# A nanobody on the helical face of a RelE-family toxin

The surface this nanobody covers is mostly helical, with a short stretch of strand at one edge. Acidic side chains are scattered across it, among hydrophobic ones that include a tryptophan. It belongs to a RelE-family toxin from Mobiluncus mulieris.

Target sequence: MKKVVYSARAEQQLWELQDYIAVKSGFLDVGESFISEIVDFCDSMGELPLLGTLREDLRPGLRIVGFRRRVVIAYVARAKRIEILGVFYGGQDYESRLSTDGN

Starting nanobody: QVQLQESGGGLVQAGGSLRLSCAASGTVFSLLAMGWYRQAPGKQREWVAGINSRGIIDYADFVKGRFTISRDNAKNTVFLQMNSLKPEDTAVYYCNRGRGLGSPSKTPWGKGTQVTVSS

In silico complex, binder last:
């Protein structure tokens, strides 16, 4: 089982998504619940690291996987860990954000 | 993958105090609602207290005024200060994600920490 770690970008995106859902719904609990489900899904990838579609055209080793049709999770599977590089939702242009290093 | 380690339990006389700690692994701890639960022998695990990502706190009625939940996001730790302990508080105490929401967490339960309150 691989350890799952989150990049600074992914963590910030999760905070922003929690706030977005809380504001849009009017309920903090709804935002918290949605983020909790995403974290559960990401953490489960330690057992099944290769489920996502390989997108080496964007970045070496990059995989993407969808969650709940509206969320795209970008990650790489390393020897001992899964690195969550980004969590995107709605119509966000994740391809542009992931095609350059250090972004 | 969040892993949970409870500590701080022990044997204490009625009226005494204990402070429980729950160390969580993971960089997203600050985004998660956290709770304390307890299980006495032969009983079902029951919720005790919860704290969400914004610091909003809720308590079960049977512990109001005696227990205080808090969190330290820099240390990925949630605490339960237990004062005015009673023999009926004797149980194994667990932390896990959630503040009493109905959705199940995939985070496995830790081993818990035993609290024993003698008369």

Residues are numbered sequentially along each chain, without an antibody numbering scheme. All structures and binding effects here are computed rather than measured, and may be mistaken.

At the start, the nanobody's CDR1 loop lies against the target's Tyr6, Leu14, Trp15 and Val39. CDR2 reaches Gln18, Asp19, Leu28 and Glu32, while CDR3 meets Ser36 and Asp40. Each trial makes one substitution in the best design so far.

## Trial 1: Arg99Ser

With Arg99Ser, the new design is predicted to match the starting nanobody as a binder. Arg99, in CDR3, has no consistent target contact in this design, and serine only grazes the target's Glu32. Removing the charge apparently costs little here.

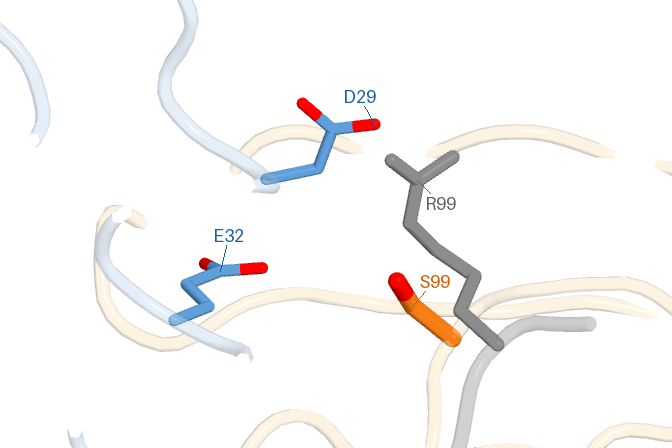
Arg99Ser near Asp29 and Glu32, with the old side chain gray, the new one orange and target residues blue. In every panel, a dashed line is a polar contact in that particular model; only those that persist from model to model count as bonds in the text.

## Trial 2: Arg54Val

Adding Arg54Val should make no real difference to predicted binding. In CDR2, Arg54 forms a salt bridge with the target's Asp19 and rests against Leu28. Valine loses the bridge and just brushes Leu28, which suggests that this ion pair contributes little overall.

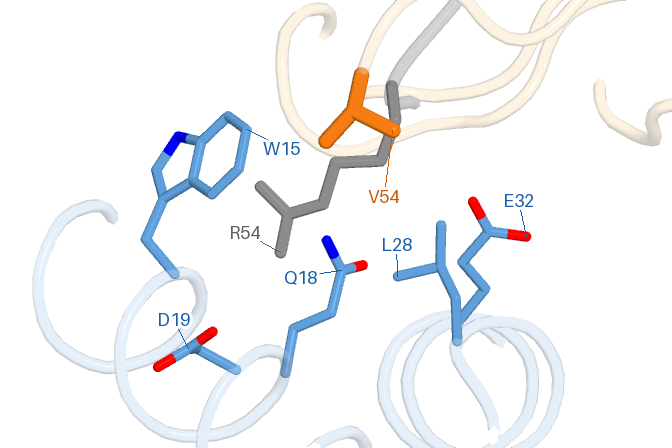
Arg54Val with the target's Trp15, Gln18, Asp19, Leu28 and Glu32.

## Trial 3: Ser103Thr

If Ser103Thr is introduced, binding is expected to stay about the same. Neither residue keeps a steady hold on the target from this CDR3 position, so the extra methyl group seems to have nothing to engage.

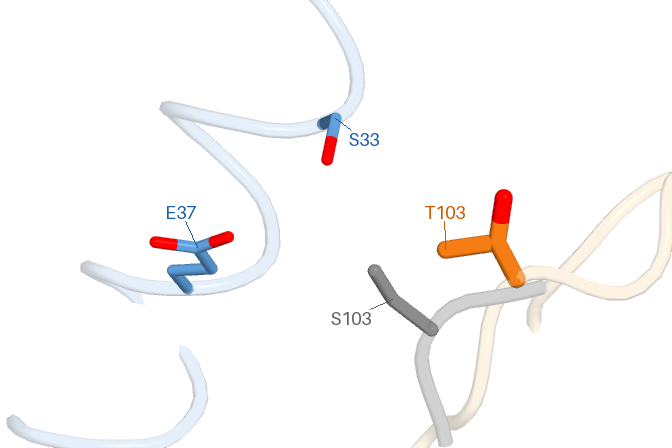
Ser103Thr with the target's Ser33 and Glu37.

## Trial 4: Arg97Trp

Against Arg97Trp, the best design so far is predicted to remain the better binder. Arg97, in CDR3, hydrogen-bonds to both the side chain and backbone of the target's Ser36 and forms a salt bridge with Asp40. With tryptophan, the complex cannot be modelled reliably. A bulky, neutral ring is probably a poor replacement for a charged group with several hydrogen-bond donors.

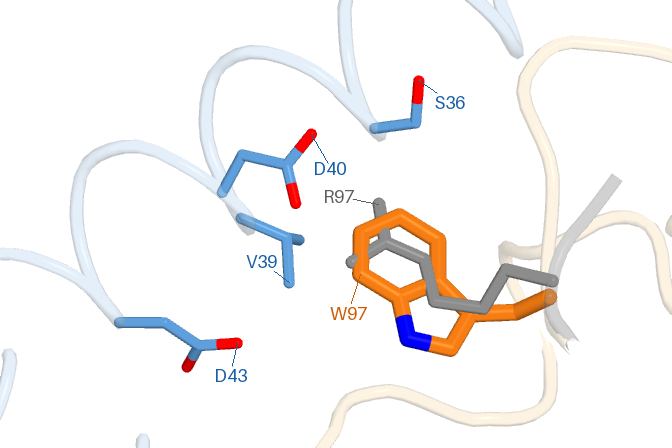
Arg97Trp with the target's Ser36, Val39, Asp40 and Asp43.

## Trial 5: Lys106Arg

Lys106Arg should leave predicted binding essentially unchanged. In CDR3, Lys106 makes only glancing contact with the target's Asp40, whereas arginine lies more fully against it. Both are long and positively charged, and the closer contact brings no evident gain.

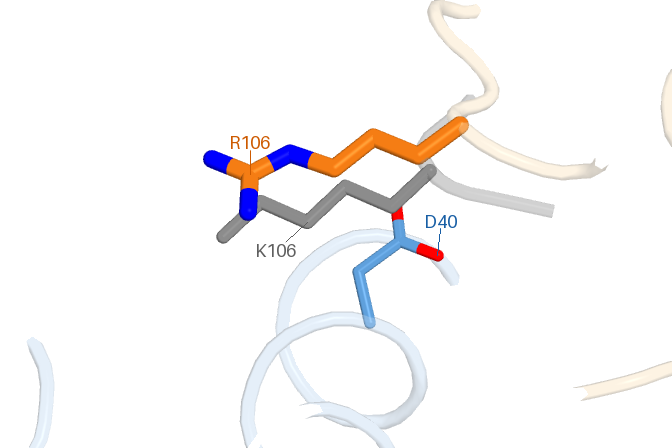
Lys106Arg beside the target's Asp40.

## Trial 6: Leu101Ala

If Leu101Ala is introduced, modelled binding holds roughly level. This CDR3 leucine only skims the target's Asp29, and alanine makes no lasting contact. A hydrophobic side chain has little to offer a carboxylate, which may be why trimming it matters so little.

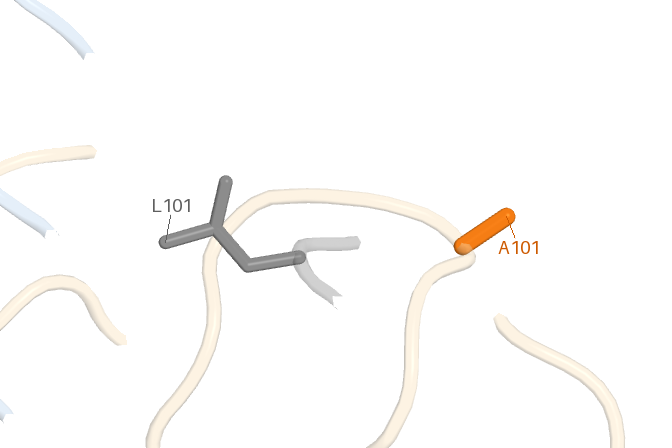
Leu101Ala, with the old binder laid onto the new pose and no target residue close enough to draw.

## Trial 7: Arg97Leu

Faced with Arg97Leu, the best design so far is predicted to be much the better binder. Leucine can reproduce neither arginine's hydrogen bonds to the target's Ser36 nor its salt bridge with Asp40, and no dependable binding arrangement emerges. Since leucine is smaller than tryptophan, lost polar chemistry is a likelier common cause than bulk.

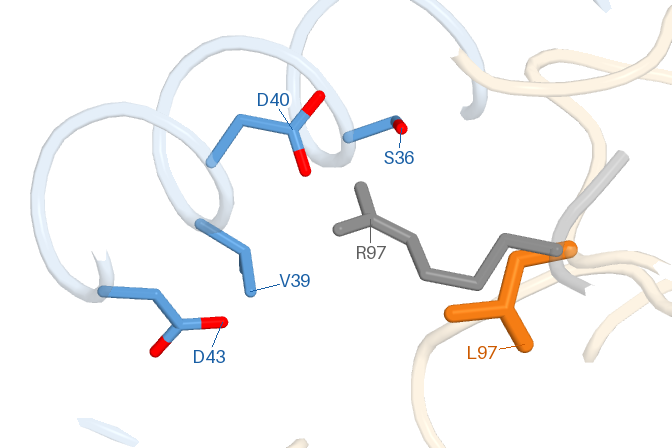
Arg97Leu with the target's Ser36, Val39, Asp40 and Asp43.

## Trial 8: Arg97Asp

Adding Arg97Asp is expected to make binding weaker. It puts a short, negative side chain where arginine pairs with the target's Asp40 and bonds to Ser36, and the nanobody's placement becomes uncertain. Repulsion may contribute, but neutral replacements also fare poorly, so the site seems to favor arginine's reach, charge and donors.

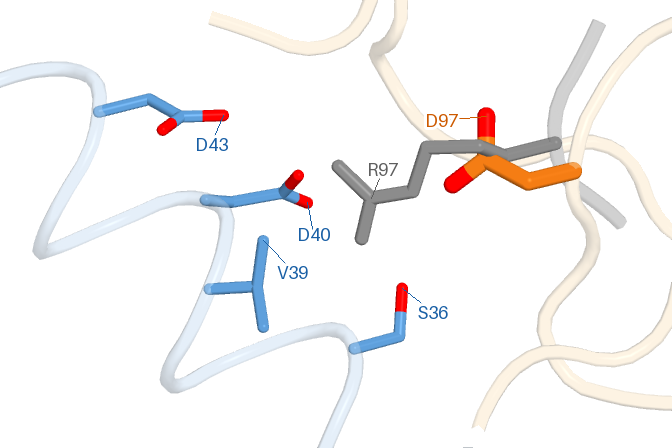
Arg97Asp with the target's Ser36, Val39, Asp40 and Asp43.

## Trial 9: Leu31Lys

If Leu31Lys is introduced, predicted binding weakens sharply. Leu31, in CDR1, nestles against the target's Leu14 and Trp15 while its backbone hydrogen-bonds to Gln18. The lysine variant yields no trustworthy model of the complex. Pressing a charge into this hydrophobic patch would plausibly cost hydration with little in return.

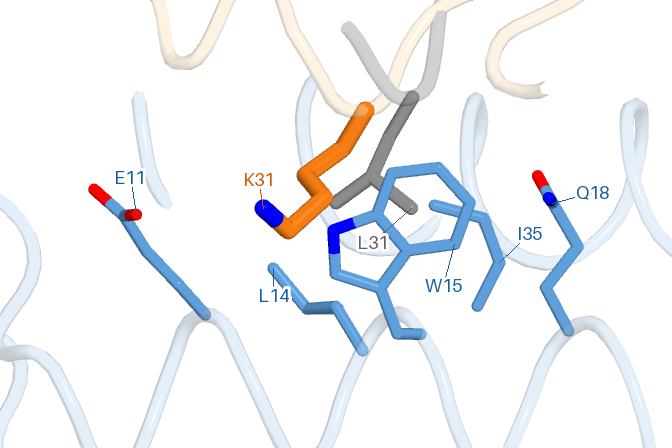
Leu31Lys with the target's Glu11, Leu14, Trp15, Gln18 and Ile35.

## Trial 10: Leu31Phe

Compared with Leu31Phe, the best design so far keeps its predicted advantage. Phenylalanine preserves the nonpolar character that leucine presents to the target's Leu14 and Trp15, yet the binding geometry is left in doubt. Hydrophobicity alone appears insufficient, perhaps because the rigid ring needs more room than the site offers.

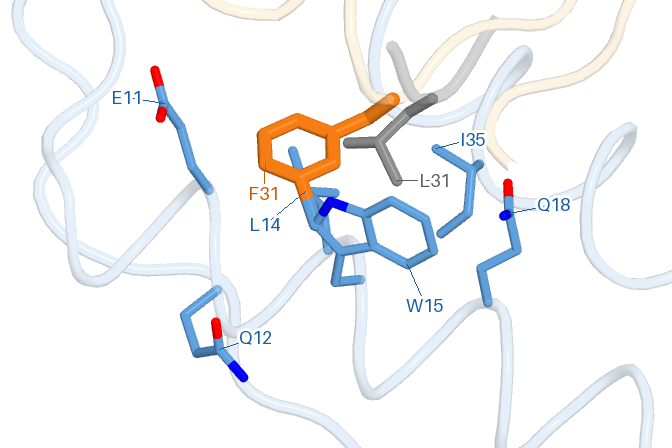
Leu31Phe with the target's Glu11, Gln12, Leu14, Trp15, Gln18 and Ile35.

## Trial 11: Ile56Val

Adding Ile56Val should make predicted binding no different. Both side chains make only light contact with the target's Leu28 from CDR2, so the carbon that is removed appears to do little at the interface.

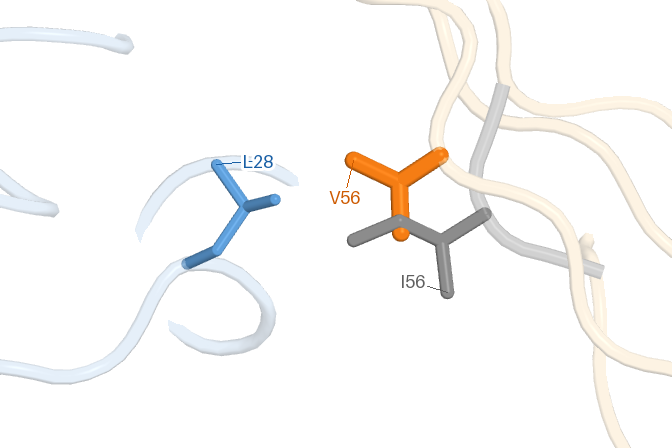
Ile56Val beside the target's Leu28.

## Trial 12: Ser53Ala

If Ser53Ala is introduced, binding is computed to stay much as it is. Ser53, in CDR2, sits against the target's Trp15 and hydrogen-bonds to Gln18. Alanine keeps the tryptophan contact but loses the bond, suggesting that the hydroxyl is dispensable. The nanobody still carries no substitutions forward.

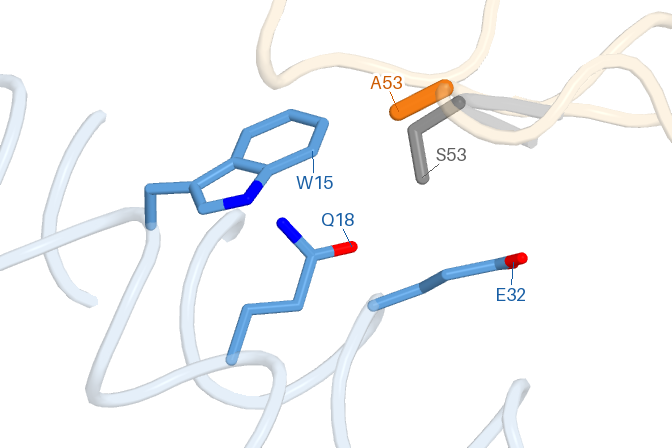
Ser53Ala with the target's Trp15, Gln18 and Glu32.

## Trial 13: Leu31Val

With Leu31Val, the best design so far is predicted to be outperformed by a wide margin. Valine retains leucine's contacts with the target's Leu14 and Trp15 and the backbone hydrogen bond to Gln18, and it also reaches Ile35. Elsewhere, the nanobody's Thr27 gains a hydrogen bond to Asp43, its Ser30 gains one to Glu11, and its Ile56 settles against Leu28.

A shorter, branched side chain may let CDR1 seat more closely. Together with the lysine and phenylalanine results, this points to a site that prefers a compact nonpolar residue. Val31 is carried forward.

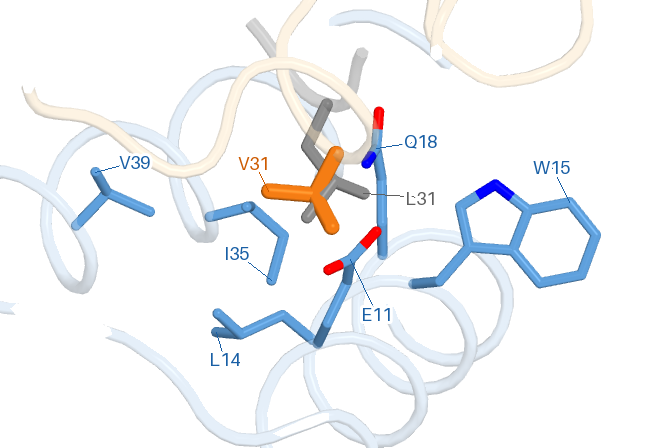
Leu31Val with the target's Glu11, Leu14, Trp15, Gln18, Ile35 and Val39.

## Trial 14: Gly26Trp

Adding Gly26Trp to the Val31 design is expected to make binding much tighter. Gly26, in CDR1, scarcely meets the target's Asp43. Tryptophan hydrogen-bonds to that residue and lies against Val39, a pairing that suits an indole, with its NH donor and broad nonpolar face.

Neighboring contacts shift too. The nanobody's Thr27 gives up its bond to Asp43, instead touching Val5 and bonding to the backbone of Tyr6. Its Val28 trades Val39 for Leu14, and its Ile56 loses its packing with Leu28. The gain may therefore reflect both the new ring and a resettled loop. Trp26 is carried forward alongside Val31.

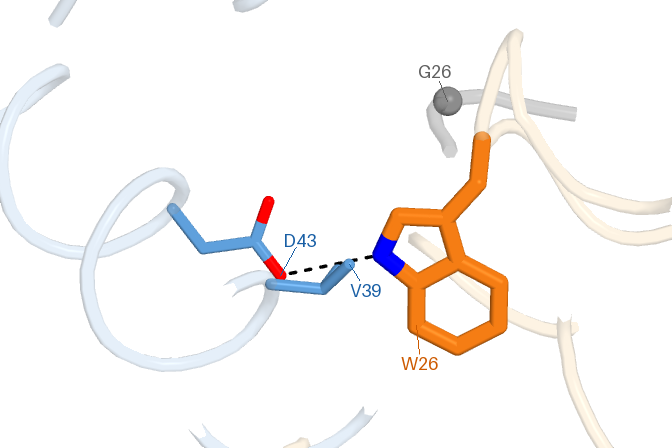
Gly26Trp with the target's Val39 and Asp43.

## Trial 15: Lys106Thr

If Lys106Thr is introduced, predicted binding weakens. In the design carrying Trp26 and Val31, the CDR3 residue Lys106 lies against the target's Asp40 and hydrogen-bonds to it through the backbone. Threonine keeps only a faint contact. Given that arginine is tolerated in the starting design, a long, positive side chain may help hold this segment near the aspartate. Lys106 stays.

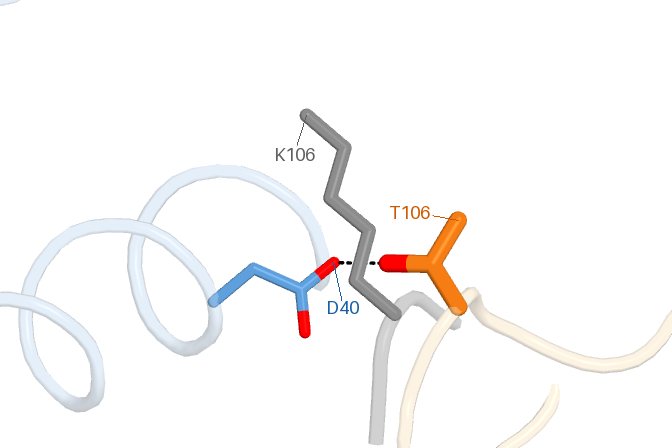
Lys106Thr beside the target's Asp40.

## Trial 16: Ser30Ile

Set against Ser30Ile, the best design so far is predicted to be the better binder. Ser30, in CDR1, hydrogen-bonds to the target's Glu11. Isoleucine touches the glutamate but cannot bond to it through its side chain, and the nanobody's Val31 loses contact with Ile35. The larger, nonpolar residue may both deprive the carboxylate of a partner and nudge the loop outward. Ser30 stays.

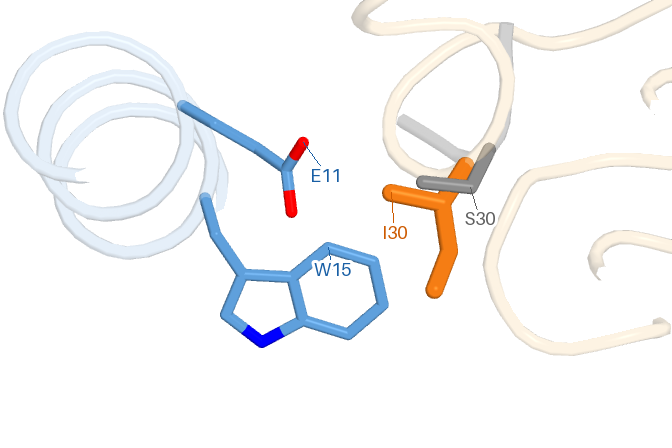
Ser30Ile with the target's Glu11 and Trp15.

## The resulting design

The best design overall combines Gly26Trp and Leu31Val. It is predicted to bind far better than the starting nanobody, and its interface is modelled with confidence.

Final nanobody: QVQLQESGGGLVQAGGSLRLSCAASWTVFSVLAMGWYRQAPGKQREWVAGINSRGIIDYADFVKGRFTISRDNAKNTVFLQMNSLKPEDTAVYYCNRGRGLGSPSKTPWGKGTQVTVSS

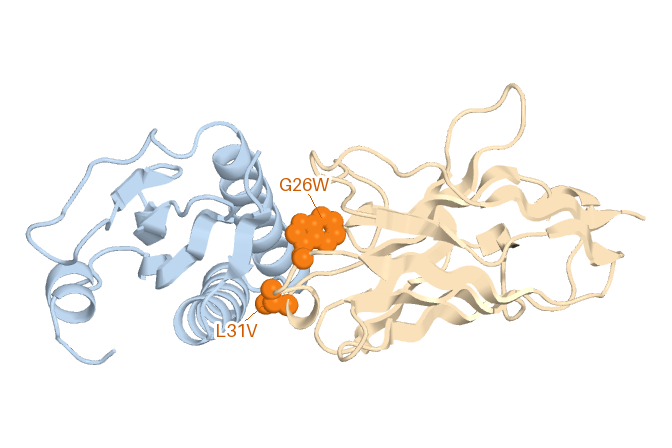
The whole final complex, with the target pale blue, the binder pale orange and side chains that differ from the start as orange spheres.

## What this target wants from a binder

The predictions favor a closely fitted CDR1. Binder position 31 suits a compact hydrophobe, valine, against the target's Leu14, Trp15 and Ile35. Position 26 suits tryptophan, which covers Val39 and bonds to Asp43, and position 30 suits a small donor such as serine facing Glu11. In CDR3, they favor arginine at 97 for the target's Ser36 and Asp40, and a long, basic residue at 106 beside Asp40.

Binder positions 53, 54, 56, 99, 101 and 103 tolerate the substitutions tried, though only the starting design was examined, and Arg99 does form a salt bridge with the target's Glu32 in the final model. The changes the predictions disfavor are lysine or phenylalanine at 31, isoleucine at 30, threonine at 106, and any of the aromatic, aliphatic or acidic replacements tried for Arg97.